The target is a bacterial ASCH domain-containing protein. Its binding site is an exposed β-strand with neighbouring loops and a helix, and a 63-residue minibinder lays its fourth strand alongside that strand.

Target sequence: MCTHKMKLEREPFEKIIRGQKIIESRLYDEKRRQINIGDHIEFISIRNPSKKILTKVKALYRYDSFKDLFSDLPSDYFGSISKTELIREIKTFYSEDEERKYGVIGIKIELLK

Starting binder: MRIVLDLIDARYIIDEQDDGTFVVTINYRRRPKPSRPHEATIEMTREELAAFLREVEEEEARQ

Here is the predicted structure of the unmutated complex.
């Protein structure tokens, strides 16, 4: 079991606390390839780095694209009201070239106390 | 304990953990392009696994 540190913007960070977001989506890059079922992820708020939450990895879903990932799973699991908004938002963080190079991963998490 | 199920549409690898839960790895075969497999890994209770395997068996019967 390993503990991984990942940063989040304020809104998704707060949604995890409220139970409104249970899947985080990322590129399946070298850092994410090291995440396994049962590992912990410590999310750190970018806005307030003293705020941290600890989660356990419950599922890992690999896809070729964010579009495929967001189409297969309910948008509310990602903390959003629509797949269109999820796609628009994710494009501000990752290019299509990065997406093709790495693929994507959905990380289902359980908040720990 | 590890159980491997090689079925037409997917390979399932089922690992029992020390706490009595299971980690199920699913490698889907119906990817016409070889560039990247679609894969899921899911922690399940024994009850969830039993229900999941019933769904898998029913899907196989429909094919």
């Amino acid at each position: 079991m390993c503990t991984h540190k990942m940063k989040l913007e304020r809104e998704p960070f707060e949604k995890i606390i409220r139970g409104q977001k249970i899947i985080e989506s990322r590129l399946y890059d070298e850092k994410r390839r090291q995440i396994n079922i049962g590992d912990h992820i410590e999310f750190i708020s970018i806005r307030n780095p003293s705020k941290k939450i600890l989660t356990k990895v419950k599922a890992l879903y690999r896809y070729d694209s964010f579009k495929d990932l967001f189409s297969d799973l309910p948008s509310d699991y990602f903390g959003s009201i629509s797949k269109t908004e999820l796609i628009r938002e994710i494009k501000t963080f990752y290019s299509e070239d990065e997406e093709r190079k790495y693929g994507v991963i959905g990380i289902k998490i359980e908040l720990l106390k | 304990m590890r159980i491997v199920l090689d079925l037409i549409d997917a390979r399932y690898i089922i690992d029992e953990q020390d706490d009595g839960t299971f980690v199920v790895t699913i490698n889907y075969r119906r990817r016409p392009k070889p560039s990247r497999p679609h894969e899921a890994t899911i922690e399940m209770t024994r009850e969830e696994l039993a229900a999941f395997l019933r769904e898998v068996e029913e899907e196989e019967a429909r094919q």

Every structure and binding verdict here comes from computation, not measurement. Each round makes replacements in the parent sequence, the best binder so far, and they carry forward only if predicted binding improves.

Round 1 makes R36→W and A40→M. Binder R36 is a loop residue with no steady partner, while A40 rests against target Y61. Does this variant bind more tightly than the parent sequence?

Prediction: No, binding is far weaker. The binder cannot be placed reliably, and neither replacement can be blamed individually.

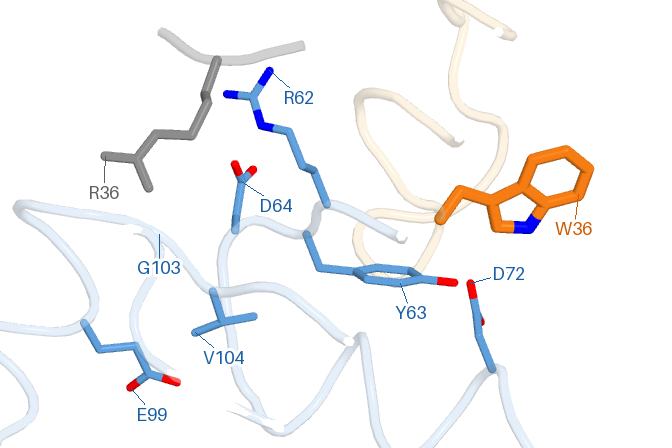
R36→W overlaid on the parent's pose, with the old side chain gray, the new one orange, and target residues including Y63, D64 and D72 blue. Dashes in these pictures mark polar contacts in a single prediction; the text counts only contacts that most of the models share.

Round 2 pairs V23→E, on the binder's third strand against target I37, with R36→E in the loop. What is the binding outcome?

Prediction: A reduction. E23 only grazes target I37, and E36 hardly reaches target Y63 and D72. A charged group probably makes a poor partner for the hydrophobic isoleucine, though the replacements are not separated.

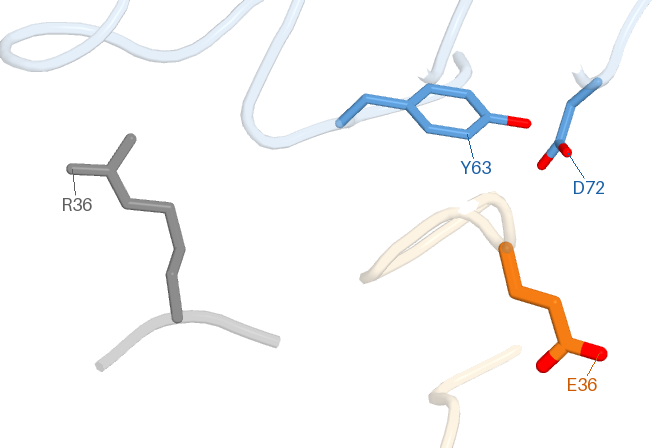
R36→E near target Y63 and D72, with the parent overlaid on the variant's pose.

In round 3, binder E43 forms salt bridges with target K56 and K58. Would ordering E43→Q give you a better binder?

Prediction: No, an equivalent one. Glutamine loses the salt bridges but keeps the backbone hydrogen bond to target K58, adds another hydrogen bond to it and leans on target I37, which may compensate.

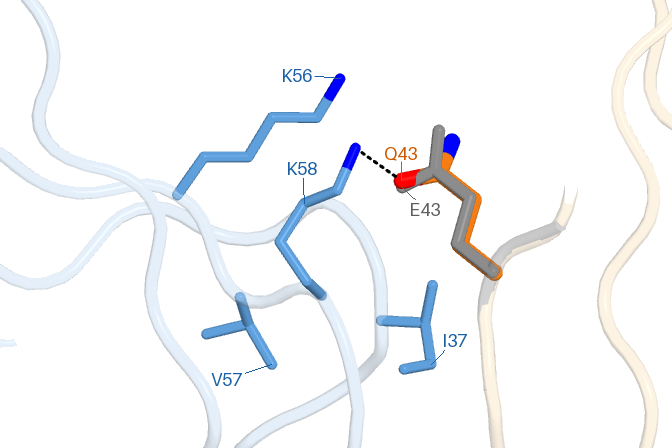
E43→Q beside target I37, K56 and K58.

Round 4 combines R36→Y in the loop with I42→W, where isoleucine lies against target A59 and Y61. If the binder carried both, would binding get stronger?

Prediction: No, it would weaken sharply. No dependable binding arrangement emerges. Tryptophan may be too bulky beside the paired strands, although the loop replacement could contribute.

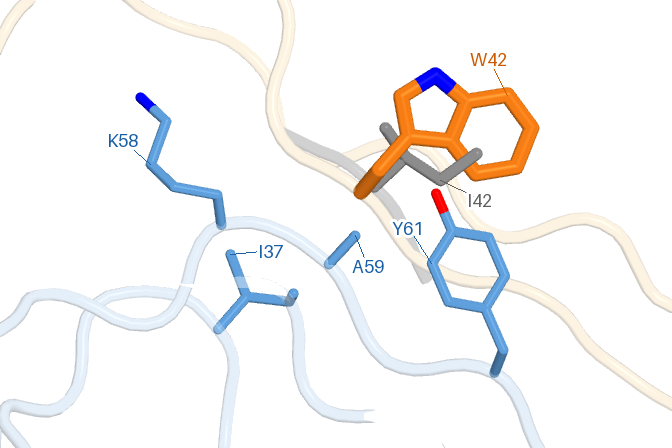
I42→W with target I37, K58, A59 and Y61.

Round 5 makes A40→Y alone, at the alanine touching target Y61. Does this variant bind more tightly?

Prediction: No, binding is much weaker. The binder's placement becomes uncertain, perhaps because a large ring cannot fit here without pushing the strands apart.

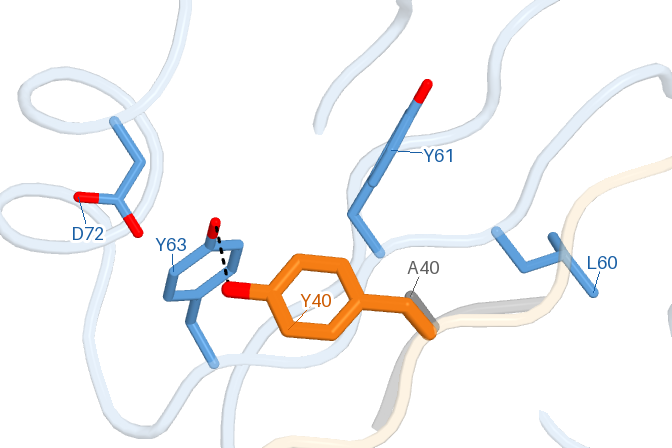
A40→Y among target L60, Y61, Y63 and D72.

Round 6 joins A40→M, facing target Y61, to E43→Y, at the glutamate bridging target K56 and K58. What happens to binding?

Prediction: A reduction. Again the complex cannot be modelled with confidence. Both variants containing M40 fare poorly, which casts suspicion on its long side chain without isolating it.

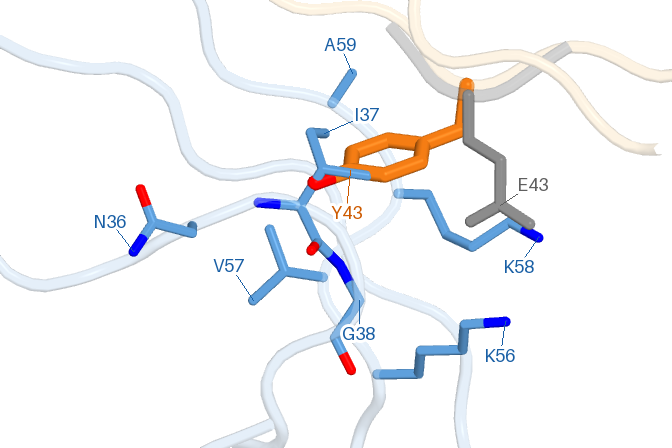
E43→Y overlaid on the parent's pose, near target I37, K56 and K58.

Round 7 makes A40→I, again at the contact with target Y61. Would ordering it give you a better binder?

Prediction: Yes, a far better one, and I40 joins the parent sequence. It still meets target Y61, although binder I42 stops packing on that ring and binder E43 on target K58. Isoleucine is compact and β-branched, so it probably supports the strand while covering more hydrophobic surface than alanine.

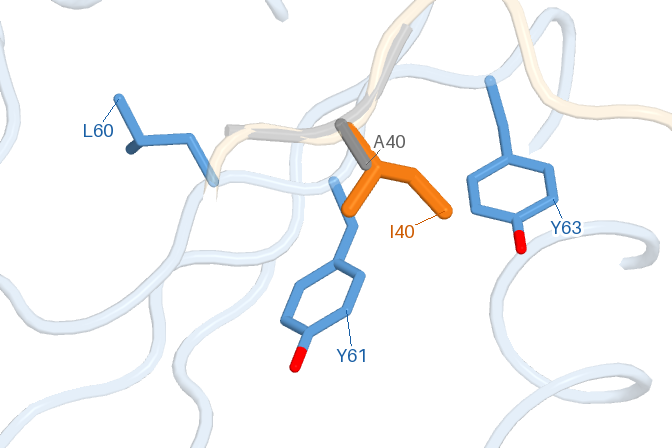
A40→I beside target L60, Y61 and Y63.

In round 8, binder S35 sits in a loop, just brushing target Y63, D68, S71 and D72. With S35→I, would binding get stronger?

Prediction: No, it would stay about the same. Isoleucine finds no lasting contact, so its hydrophobic surface apparently goes unused.

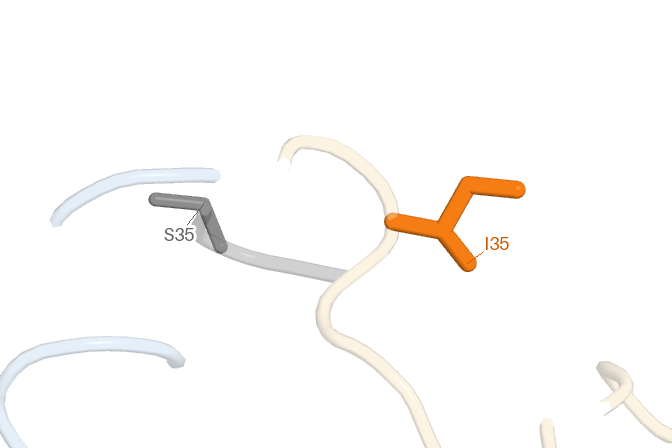
S35→I with the parent overlaid on the variant's pose and no target residue close enough to draw.

Round 9 makes V23→W and T41→I. Both old residues touch target I37, and the backbone of T41 hydrogen-bonds to target L60. Does this variant bind more tightly?

Prediction: Yes, it binds more tightly, and both replacements carry forward. The earlier contacts persist, and I41 also packs against target L60. Fuller coverage of this hydrophobic patch is a plausible reason, but the credit belongs to the pair.

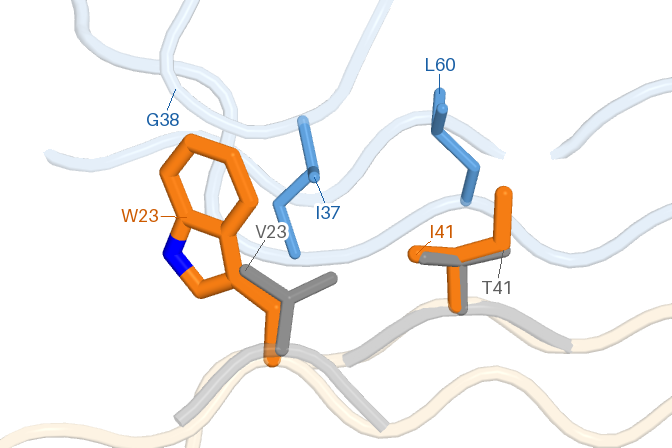
V23→W and T41→I around target I37, G38 and L60.

Round 10 makes E39→K and E43→R. Binder E39 forms a salt bridge with target R62, as E43 does with target K56 and K58. What is the outcome for binding?

Prediction: A large reduction. The model finds no trustworthy pose. Both replacements put positive charge opposite positive target residues, so repulsion is the likely cause.

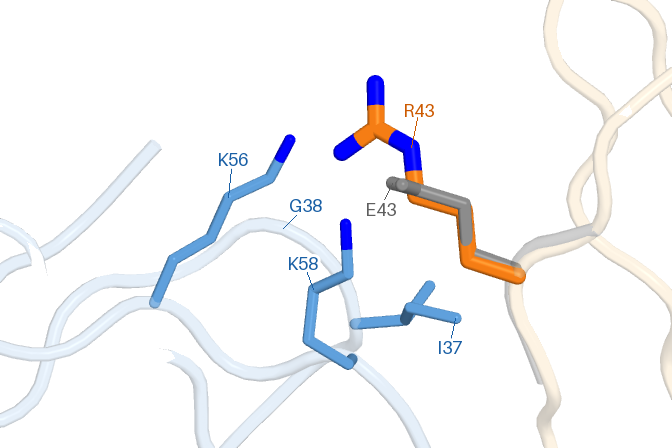
E43→R overlaid on the parent's pose, near target K56 and K58.

By round 11, binder S35 hydrogen-bonds to target D68. Would ordering S35→K give you a better binder?

Prediction: No, a comparable one. Lysine only skims target D68 and S71, and binder I41 loses its packing on target L60. An opposite charge nearby does not guarantee a salt bridge.

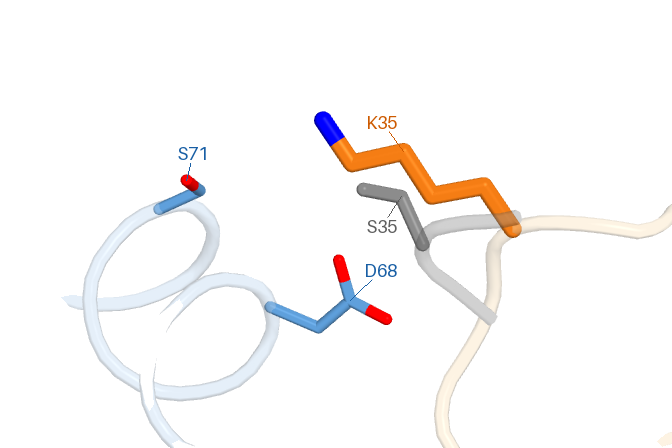
S35→K near target D68 and S71.

Round 12 combines I41→M, against target I37 and L60, with E43→Q, opposite target K56 and K58. If the binder carried both, would binding strengthen?

Prediction: No, it would weaken greatly. M41 keeps the same partners, while Q43 trades its salt bridges for a hydrogen bond to target K58. E43→Q alone was neutral in an earlier parent, so suspicion falls on flexible methionine, which may brace the strand less well, or on the combination.

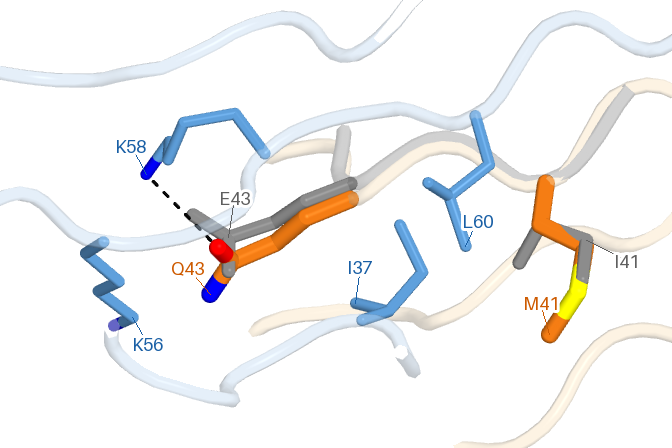
I41→M and E43→Q with target I37, K56, K58 and L60.

Round 13 makes H38→Y and E39→W. Binder H38 lies along target R62, Y63 and D64, hydrogen-bonding to D64, while E39 pairs with the charge of R62. Does this variant bind more tightly?

Prediction: No, binding is essentially unchanged. Both residues keep their backbone bonds to target R62, and W39 spreads over target Y28, L60, R62 and I105. That may offset losing the salt bridge, along with the packing of binder positions 38 and 41 on target Y63 and L60, respectively.

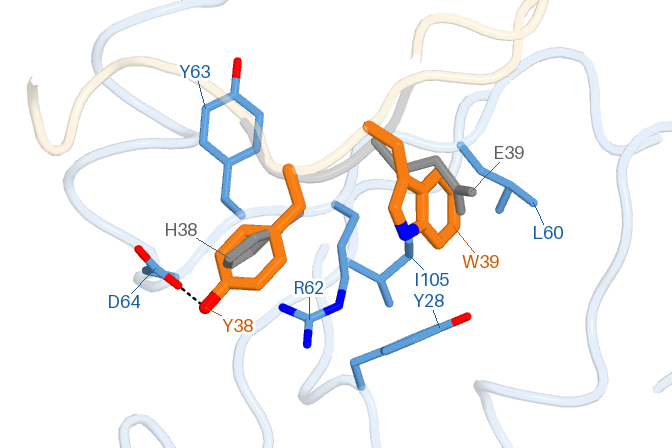
H38→Y and E39→W among target Y28, L60, R62, Y63, D64 and I105.

Round 14 makes H38→L, at the histidine hydrogen-bonded to target D64. How does binding respond?

Prediction: No meaningful shift. Leucine retains the backbone bond to target R62 and the packing along R62, Y63 and D64, suggesting that the lost hydrogen bond matters little.

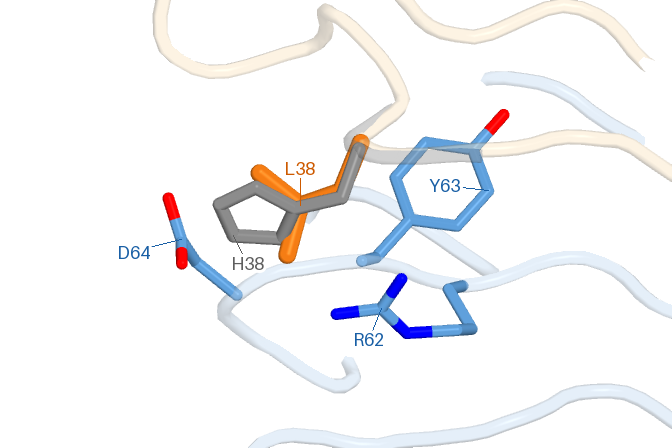
H38→L beside target R62, Y63 and D64.

Round 15 makes E39→D, at the salt bridge with target R62. Would ordering it give you a better binder?

Prediction: No, a worse one. Aspartate keeps the salt bridge, packing and backbone bond, so the contacts do not explain the loss. Its shorter reach may give a poorer fit.

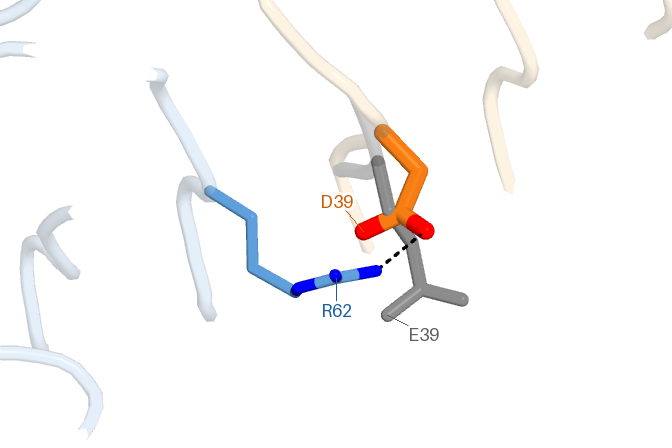
E39→D opposite target R62.

In round 16, binder R36 makes only glancing contact with target Y63. With R36→L, would binding get stronger?

Prediction: No, it would remain much the same. Leucine is equally peripheral, which probably explains the indifference, although binder E39 no longer packs against target R62.

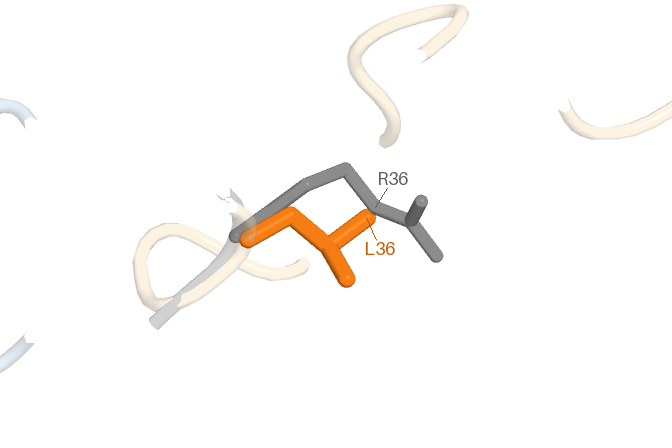
R36→L, with no target residue near enough to draw.

Round 17 makes S35→A and P37→L in the binder's loop, where serine hydrogen-bonds to target D68 and proline rests on target Y63. Does this variant bind more tightly?

Prediction: No, binding is far weaker. A35 loses that bond and merely brushes target D64, while L37 still meets target Y63. Binder R36 gains a backbone bond to target D64 and packing on D68. Since other replacements of S35 were tolerated, losing proline's rigidity is the likelier cause, though it is not tested alone.

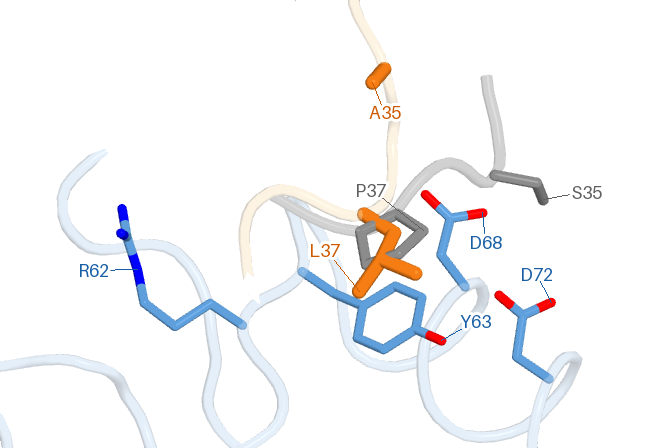
S35→A and P37→L near target R62, Y63, D68 and D72.

Round 18 makes E39→Y, at the glutamate paired with target R62. What is the binding outcome?

Prediction: No appreciable shift. Tyrosine keeps the backbone bond and packing with target R62 and hydrogen-bonds to target Y28. This may balance the loss of the salt bridge and of binder I41's packing on target L60.

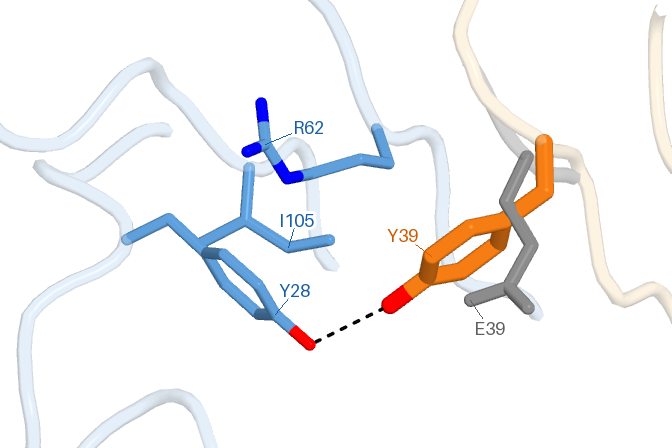
E39→Y with target Y28, R62 and I105.

The best design overall comes from round 9 and carries V23→W, A40→I and T41→I. It is predicted to bind far better than the start, with a confidently modelled interface.

Final binder: MRIVLDLIDARYIIDEQDDGTFWVTINYRRRPKPSRPHEIIIEMTREELAAFLREVEEEEARQ

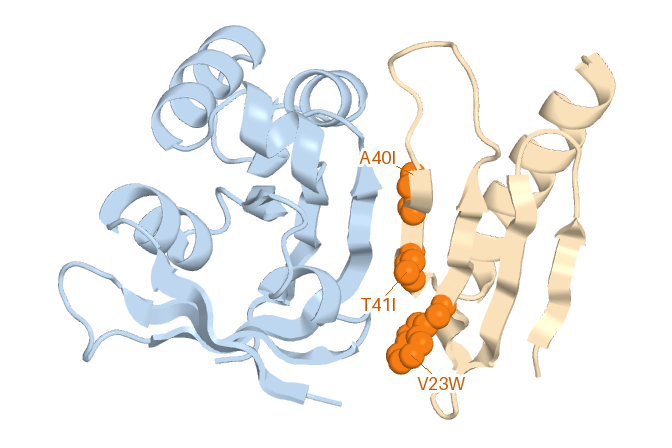
The final complex, with the target pale blue, the binder pale orange and side chains that differ from the start as orange spheres.

The predictions favor a binder whose residues 38 to 43 pair through their backbone with target K58, L60 and R62. The middle of that strand does best with compact, branched hydrophobic side chains: I40 against target Y61, I41 against target I37 and L60, and I42 against target A59. Binder W23, favored together with I41, also covers target I37.

On either side, glutamates suit the target's positive charges, with E39 facing R62 and E43 facing K56 and K58. Aromatic residues at binder position 39 can serve about equally well, as can glutamine at 43 in the starting design. Position 38 accepts histidine, leucine or tyrosine, and single replacements at 35 and 36 make little predicted difference.

The predictions argue against tyrosine at binder position 40 and aspartate at 39. On the less direct evidence of paired replacements, they also discourage methionine at 40 or 41, tryptophan at 42, glutamate at 23, positive charges at 39 and 43, and giving up the binder's P37.